# Substitutions in a minibinder against a 3CxxC-type domain-containing protein

The target is a 3CxxC-type domain-containing protein from leotiomyceta.

Target sequence: MPARKHKSTRRWSMYPSLHSQVAALLGESDLYFRFHSKDDDFALHTYETNITGRFSCPNDECGSTGWSSKKIAITIPMYTGDRYNARVYYQRYQEYRRLNQPILGDSYAERVAYRFKKWSGIEMEGPSVWWGE

Starting binder sequence: SPVEEAKERVDAAIAALDSDDRRLRVAERIAALFDRYKRETGIEVSIYEDEDGRYRILLDDYGMEDLDPELAARITLPLLAEALEIAEAA

Here is the predicted structure of the unmutated complex.
Amino acid sequence: MPARKHKSTRRWSMYPSLHSQVAALLGESDLYFRFHSKDDDFALHTYETNITGRFSCPNDECGSTGWSSKKIAITIPMYTGDRYNARVYYQRYQEYRRLNQPILGDSYAERVAYRFKKWSGIEMEGPSVWWGE
Amino acid sequence: SPVEEAKERVDAAIAALDSDDRRLRVAERIAALFDRYKRETGIEVSIYEDEDGRYRILLDDYGMEDLDPELAARITLPLLAEALEIAEAA
């Protein structure tokens, strides 16, 4: 049994602890979805979007405060039985080129809840930024 | 959807390139294409690395495809066709 597993560079995380915030937002529209912690089922819908967040620098080499991003990629599958999860992808700090896990704020729950409201047929305003301004 | 199918072809063409540097450079050229047309299309582009280490192009249309899928296709498919040409010529 000598084969050493390849180094697994983690490229994304799920955030189960943020489900309570998603559920609170969806509950305002009487929508109830369960968090599903595995990608072991066929997705009925999938959506990709950007969220905002911050990254800490693991060493002090990029400064002690880290950095923020408005372009954190997230993919959101919906499964049968009113289940979902979301993958939040890591980003590299250009000078160091290692992948870093983001620290998320409110945009995660806002974008996830928005997507499930849209898939559930809740009438909502479209974003004004693409209307030809 | 036609937009999803076209995007999958672009992602596959990037993945078929034979070095990580070429894959990244092509993904960056494709992202620059979409950024050039951001004001006209309203599409925000980003690049991420998926679980397999492949570079993926994310196109965030802020829900336009849900509101008007025919318009979304008319806006997006020409740029995806150009993106595919970029990836295949690389």

All structures and binding effects here are predictions from modelled interfaces, not measurements.

1. The first variant is p.Asp60Asn. On the binder's second strand, Asp60 hydrogen-bonds to target Thr49 and the Asn50 backbone and forms a salt bridge with Arg111. Introducing p.Asp60Asn is predicted to lower binding. The amide still reaches Asn50, but loses Thr49 and Arg111, and the binder shifts. Since the two side chains are so similar in shape, the missing charge is the likely cause.

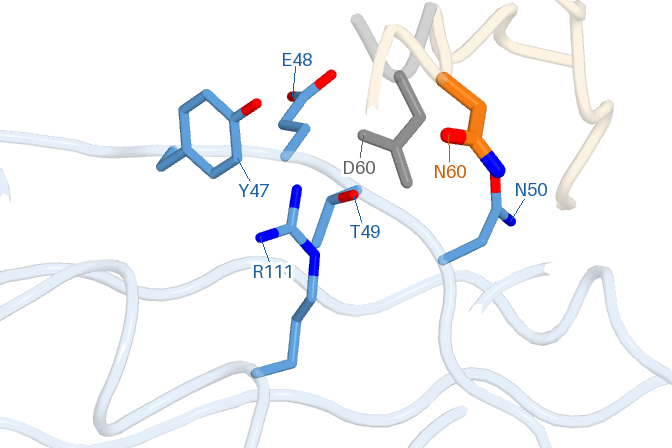
Position 60 in p.Asp60Asn with target Thr49, Asn50 and Arg111, showing the old side chain in gray, the new in orange and target residues in blue. Here and below, any dashes link polar atoms that lie close in one sampled model; the text goes by what most predictions agree on, which may be fewer bonds.

2. In p.Tyr48Lys, the substitution removes a first-strand ring that rests against target Ala73 and Tyr89. Basically, it pushes predicted binding downward. Lysine keeps both neighbours and pairs with target Glu48, but the binder moves and its Lys7 loses that same partner. A flexible chain probably covers this patch less well than a ring.

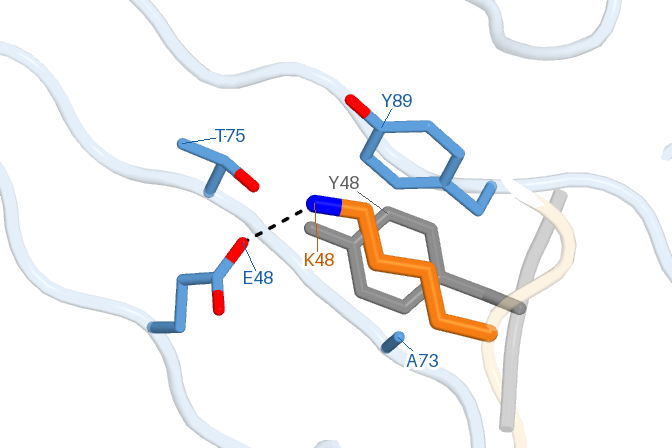
The p.Tyr48Lys site with target Glu48, Ala73 and Tyr89.

3. Next, p.Ala12Glu alters a first-helix residue with no lasting target contact. Seemingly, this variant's computed affinity is about that of the current lead, still the starting design. Glutamate finds no partner either, so the position appears to lie outside the interface.

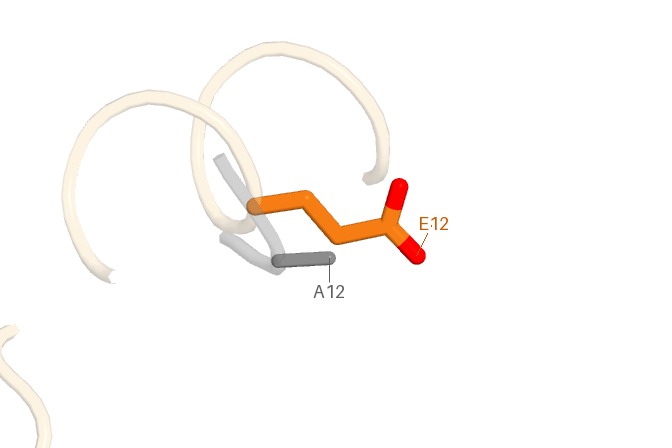
The p.Ala12Glu site, with no target residue near enough to draw.

4. With p.Glu51Asp, a loop residue that leans on target Trp12 and pairs with Arg87 gets shorter. Predicted binding holds, and the lead is unchanged. Aspartate keeps both contacts and adds a hydrogen bond to Trp12, although binder Lys7 loses target Glu48. Either acid seems able to reach the arginine.

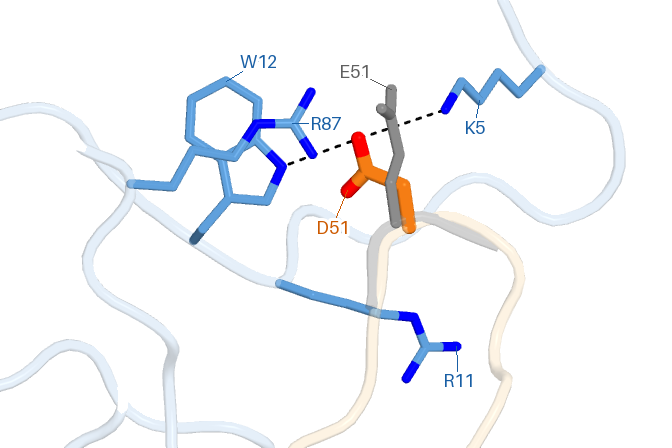
The p.Glu51Asp site with target Trp12 and Arg87.

5. The p.Glu49Pro substitution takes away a first-strand carboxylate that bridges target Arg11 and Arg92. For this variant, the predicted affinity declines sharply. The binder cannot be placed reliably. Proline both removes the charge and may distort the strand, and this variant alone cannot separate those effects.

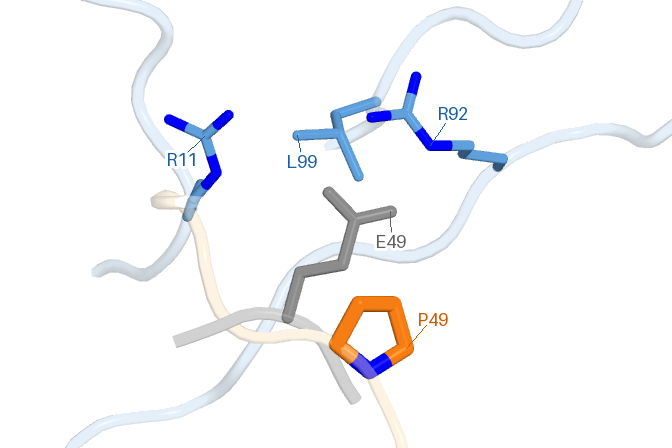
The p.Glu49Pro variant laid onto the earlier pose, with target Arg11 and Arg92.

6. In p.Asp60His, an imidazole replaces the acid that engages target Thr49, Asn50 and Arg111. Introducing it is expected to lower binding. Histidine hydrogen-bonds to Asn50 and touches Lys71, but the Arg111 bridge goes, and the displaced binder loses the backbone hydrogen bond from its Val45 to target Lys71. As with asparagine, polarity without negative charge seems insufficient.

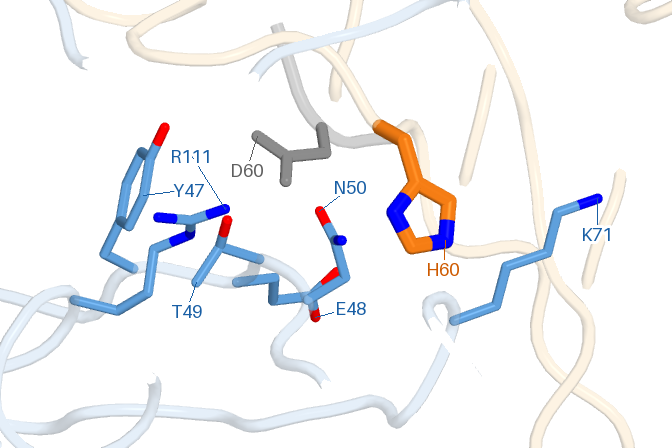
The p.Asp60His site with target Thr49, Asn50, Lys71 and Arg111.

7. The p.Leu58Ser variant changes a second-strand leucine nestled against target Glu48, Thr49 and Ala73. This pushes modelled binding steeply downward. Serine hydrogen-bonds to Asn50 and the Thr49 backbone, while binder Val45 and Gly63 lose their backbone bonds to the target. The new polar contacts apparently cannot repay the loss of buried hydrophobic bulk.

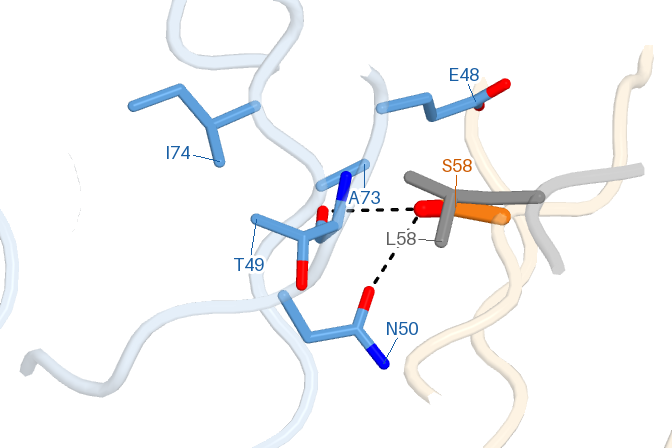
The p.Leu58Ser site with target Glu48, Thr49, Asn50 and Ala73.

8. With p.Glu49Ala, the partner of target Arg11 and Arg92 is trimmed to a methyl group. The variant's predicted affinity is far lower than the current lead's. Again, no dependable binding arrangement emerges. Alanine is much easier on a strand than proline, so losing the salt bridges is probably damaging enough by itself.

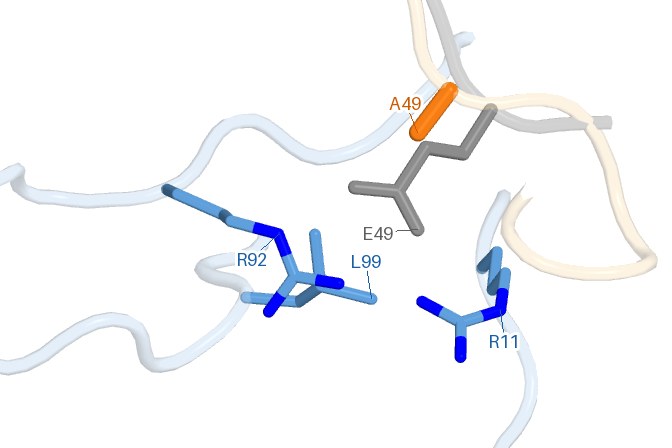
The p.Glu49Ala site with target Arg11 and Arg92.

9. In p.Ser46Glu, the original residue is a small first-strand serine that hydrogen-bonds to target Asn50 and lies against Lys71. Predicted binding worsens greatly. The model finds no convincing placement for the binder. A neighbouring lysine might seem to invite an acid, but there may be too little room to accommodate a charged group.

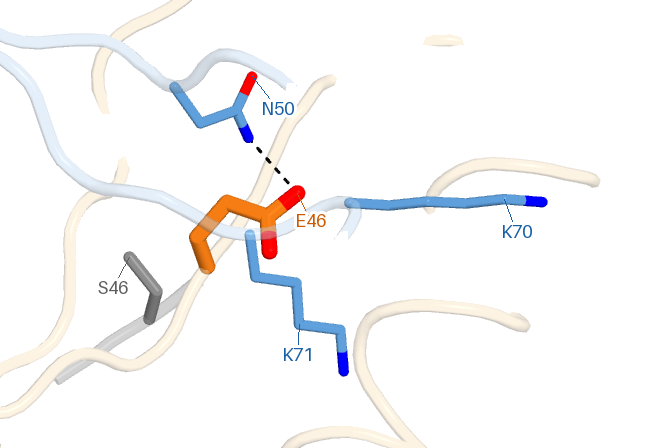
The p.Ser46Glu site with target Asn50 and Lys71.

10. The p.Tyr48Asn substitution puts a short amide where the ring meets target Ala73 and Tyr89. For this variant, computed affinity declines steeply. Asparagine reaches only Ala73, and the binder slips, loosening its Asp60 from target Thr49 and Asn50. Lysine still reached Tyr89 and cost less, which suggests that covering this patch matters.

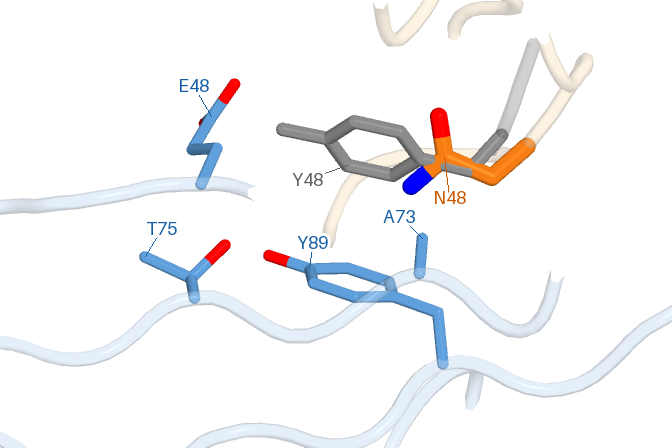
The p.Tyr48Asn site with target Ala73 and Tyr89.

11. Next, p.Asp60Glu lengthens the acid that contacts target Thr49, Asn50 and Arg111. Introducing it is predicted to raise binding, and this variant becomes the current lead. In this model the glutamate only grazes Tyr47, Glu48 and Asn50. The binder shifts, its Glu65 pairing with target Arg115 and its Asp66 switching from Arg115 to Lys118, while its Met64 leaves Trp130. Keeping the charge may help, but the glutamate's own contacts do not explain the gain.

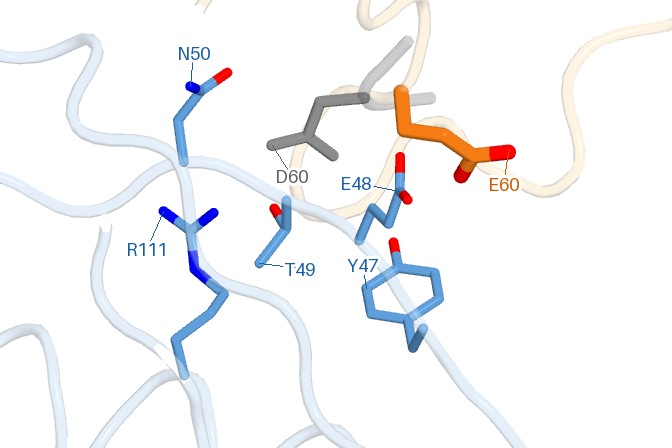
The p.Asp60Glu site with target Tyr47, Glu48, Thr49, Asn50 and Arg111.

12. On that background, p.Glu65Tyr replaces a loop residue that pairs with target Arg115 and touches Lys118. Basically, predicted binding goes nowhere, so the lead stays. Tyrosine makes no persistent contact, while binder Asp61 picks up target Tyr47. The lost salt bridge seems either dispensable or offset by contacts elsewhere.

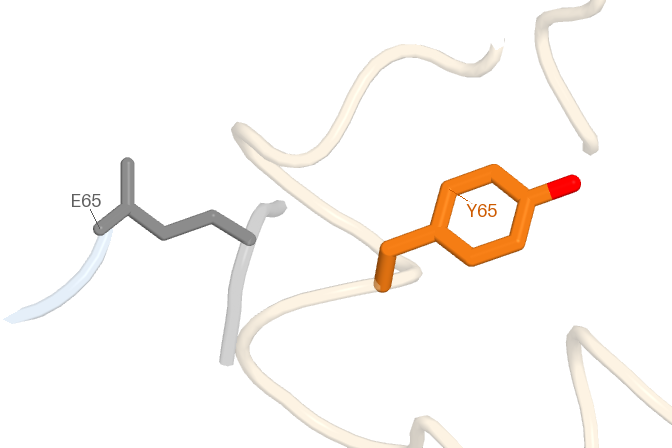
The p.Glu65Tyr site with the old binder laid onto the new pose and no target residue near enough to draw.

13. The p.Glu28Phe substitution falls on the second helix, at a residue without a stable target contact. The variant's modelled affinity is much lower than the current lead's. Phenylalanine meets target Gln94 and the binder moves, breaking the salt bridge from its Glu44 to target Lys71 and the hydrogen bond from its Glu51 to Tyr89. A bulky ring at this polar edge may lever the interface out of position.

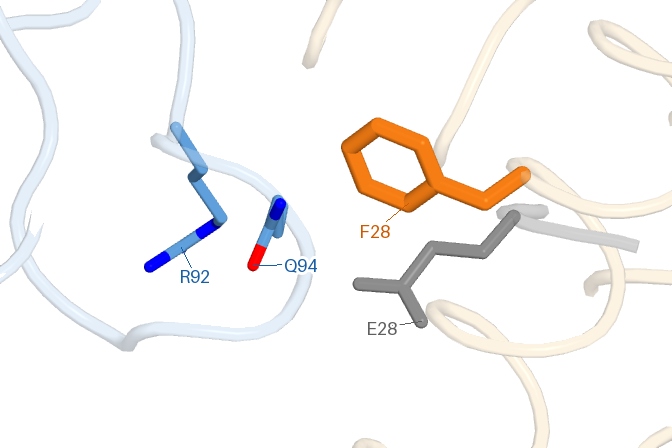
The p.Glu28Phe site with target Arg92 and Gln94.

14. In p.Leu58Val, the side chain lying against target Glu48, Thr49 and Ala73 stays hydrophobic but shrinks. Predicted binding worsens. Valine keeps Glu48 and Thr49 but falls short of Ala73. The penalty is milder than with serine, consistent with a site that favors both nonpolar character and leucine's reach.

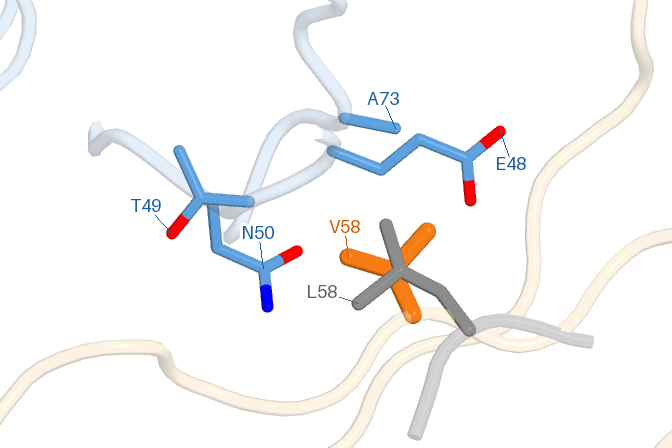
The p.Leu58Val site with target Glu48, Thr49 and Ala73.

15. With p.Glu28Lys, the charge is reversed at the helix position that has no firm hold on the target. For this variant, predicted affinity holds roughly steady, and the substitution is not kept. Lysine merely brushes target Gln94 and Glu95. Either charge seems acceptable, pointing to shape or hydrophobicity as the problem with phenylalanine.

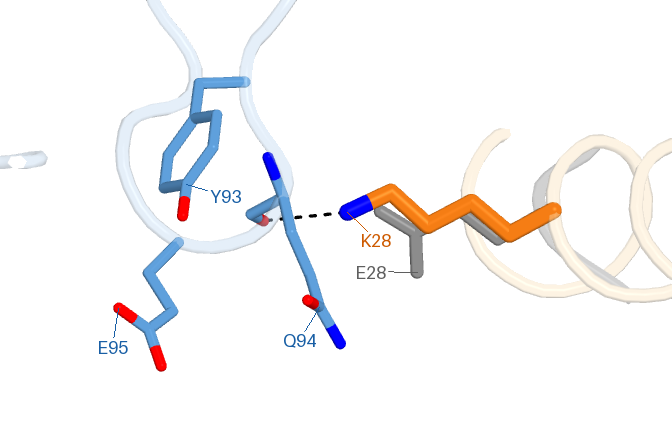
The p.Glu28Lys site with target Gln94 and Glu95.

16. The p.Leu67Arg variant changes a loop leucine that touched target Trp130 at the start but has no regular contact in the current lead. Introducing it is predicted to raise binding substantially, and the new lead carries p.Asp60Glu/p.Leu67Arg. Arginine only skims target Pro127. Binder Asp66 takes target Arg115 back from binder Glu65 and gives up its Lys118 salt bridge, while binder Leu58 gains target Asn50. Replacing an unengaged hydrophobic residue may settle the loop, but the contacts do not account for so large an effect.

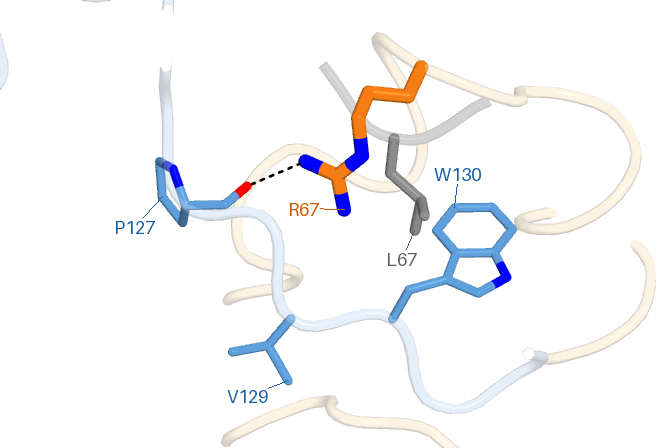
The p.Leu67Arg site with target Pro127, Val129 and Trp130, the old binder laid onto the new pose.

17. Next comes p.Glu60His. In the current lead, Glu60 hydrogen-bonds to target Thr49 and the Asn50 backbone and pairs with Arg111. The substitution pushes computed binding far downward. Histidine simply rests on Asn50, and binder Val45 loses its backbone bond to target Lys71. Every non-acidic residue tried here forfeits Arg111 and fares worse, supporting a need for the carboxylate.

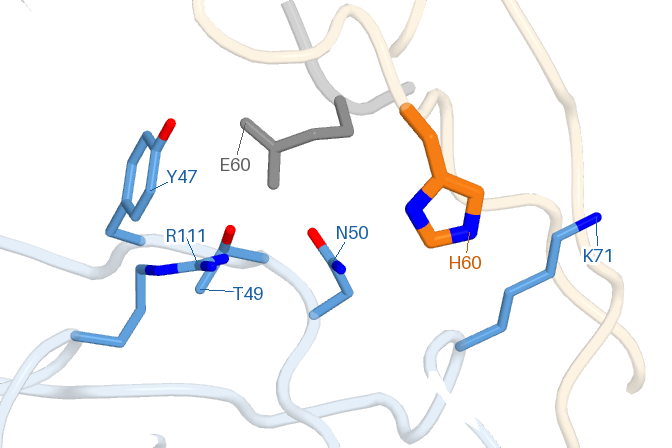
The p.Glu60His site with target Thr49, Asn50, Lys71 and Arg111.

18. In p.Leu58His, a polar ring replaces the leucine now surrounded by target Glu48, Thr49, Asn50 and Ala73. Seemingly, the variant's predicted affinity is far below the current lead's. Its position on the target is left uncertain. Histidine is probably too polar and too flat for this snug site, so bulk alone does not suffice.

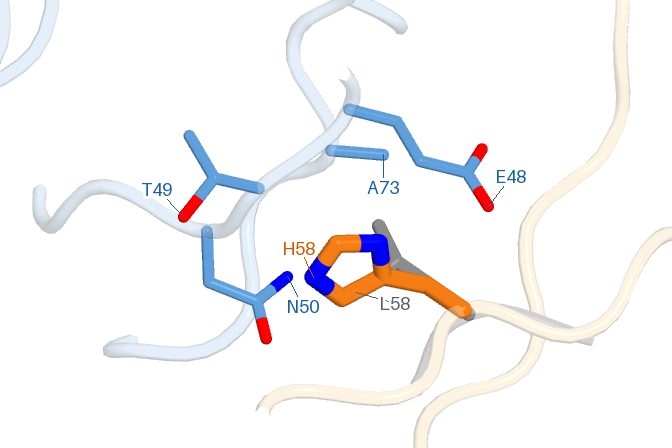
The p.Leu58His variant laid onto the earlier pose, with target Glu48, Thr49, Asn50 and Ala73.

19. The p.Ser46Asp substitution puts a short acid in place of the serine beside target Lys71. Predicted binding worsens severely. Aspartate hydrogen-bonds to target Asn50 but forms no salt bridge with Lys71. The binder shifts, and its Val45 and Glu60 lose their backbone-directed bonds to Lys71 and Asn50, respectively. Both acids fare badly, suggesting that added charge or bulk disrupts this close approach.

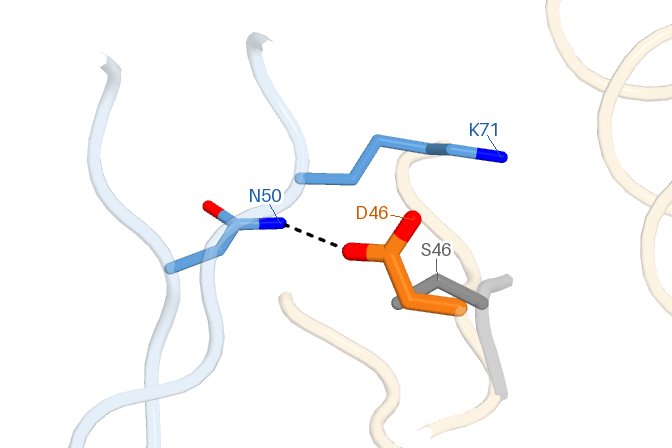
The p.Ser46Asp site with target Asn50 and Lys71.

The best design overall is p.Asp60Glu/p.Leu67Arg, with a confidently modelled interface and predicted binding far above that of the start.

Final binder sequence: SPVEEAKERVDAAIAALDSDDRRLRVAERIAALFDRYKRETGIEVSIYEDEDGRYRILLEDYGMEDRDPELAARITLPLLAEALEIAEAA

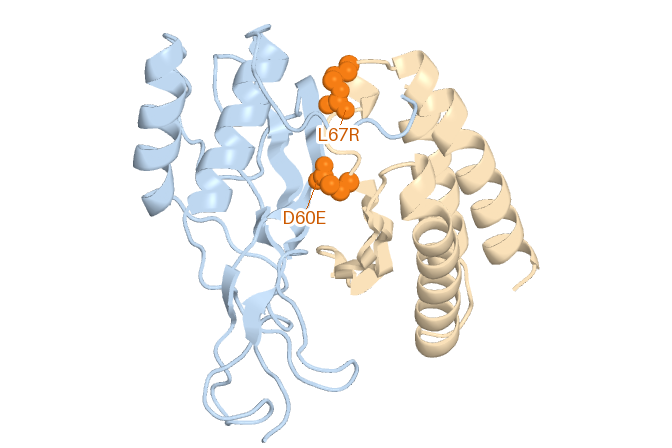
The final complex, with the target pale blue, the binder pale orange and the side chains of p.Asp60Glu/p.Leu67Arg as orange spheres.

The predictions favor a binder whose strands combine well-placed acids with close nonpolar packing. They call for glutamate at binder position 49, facing target Arg11 and Arg92, and an acid at 60, preferably glutamate, for Thr49, Asn50 and Arg111. Either acid serves at 51, beside target Arg87. Binder Leu58 suits the site around target Ala73, and binder Tyr48 covers Ala73 and Tyr89. Position 46 does best as the small, neutral serine, next to the backbone bond between binder Val45 and target Lys71. Arginine is favored at binder position 67, for reasons that remain unclear, while the substitutions tried at 12 and 65 matter little.

The changes to avoid are removing the charge at binder position 49 or 60, adding an acid at 46, shrinking or adding polarity at 58, giving up the ring at 48, and putting phenylalanine at 28. An extra hydrogen bond or salt bridge does not appear to compensate when the surrounding fit is disturbed.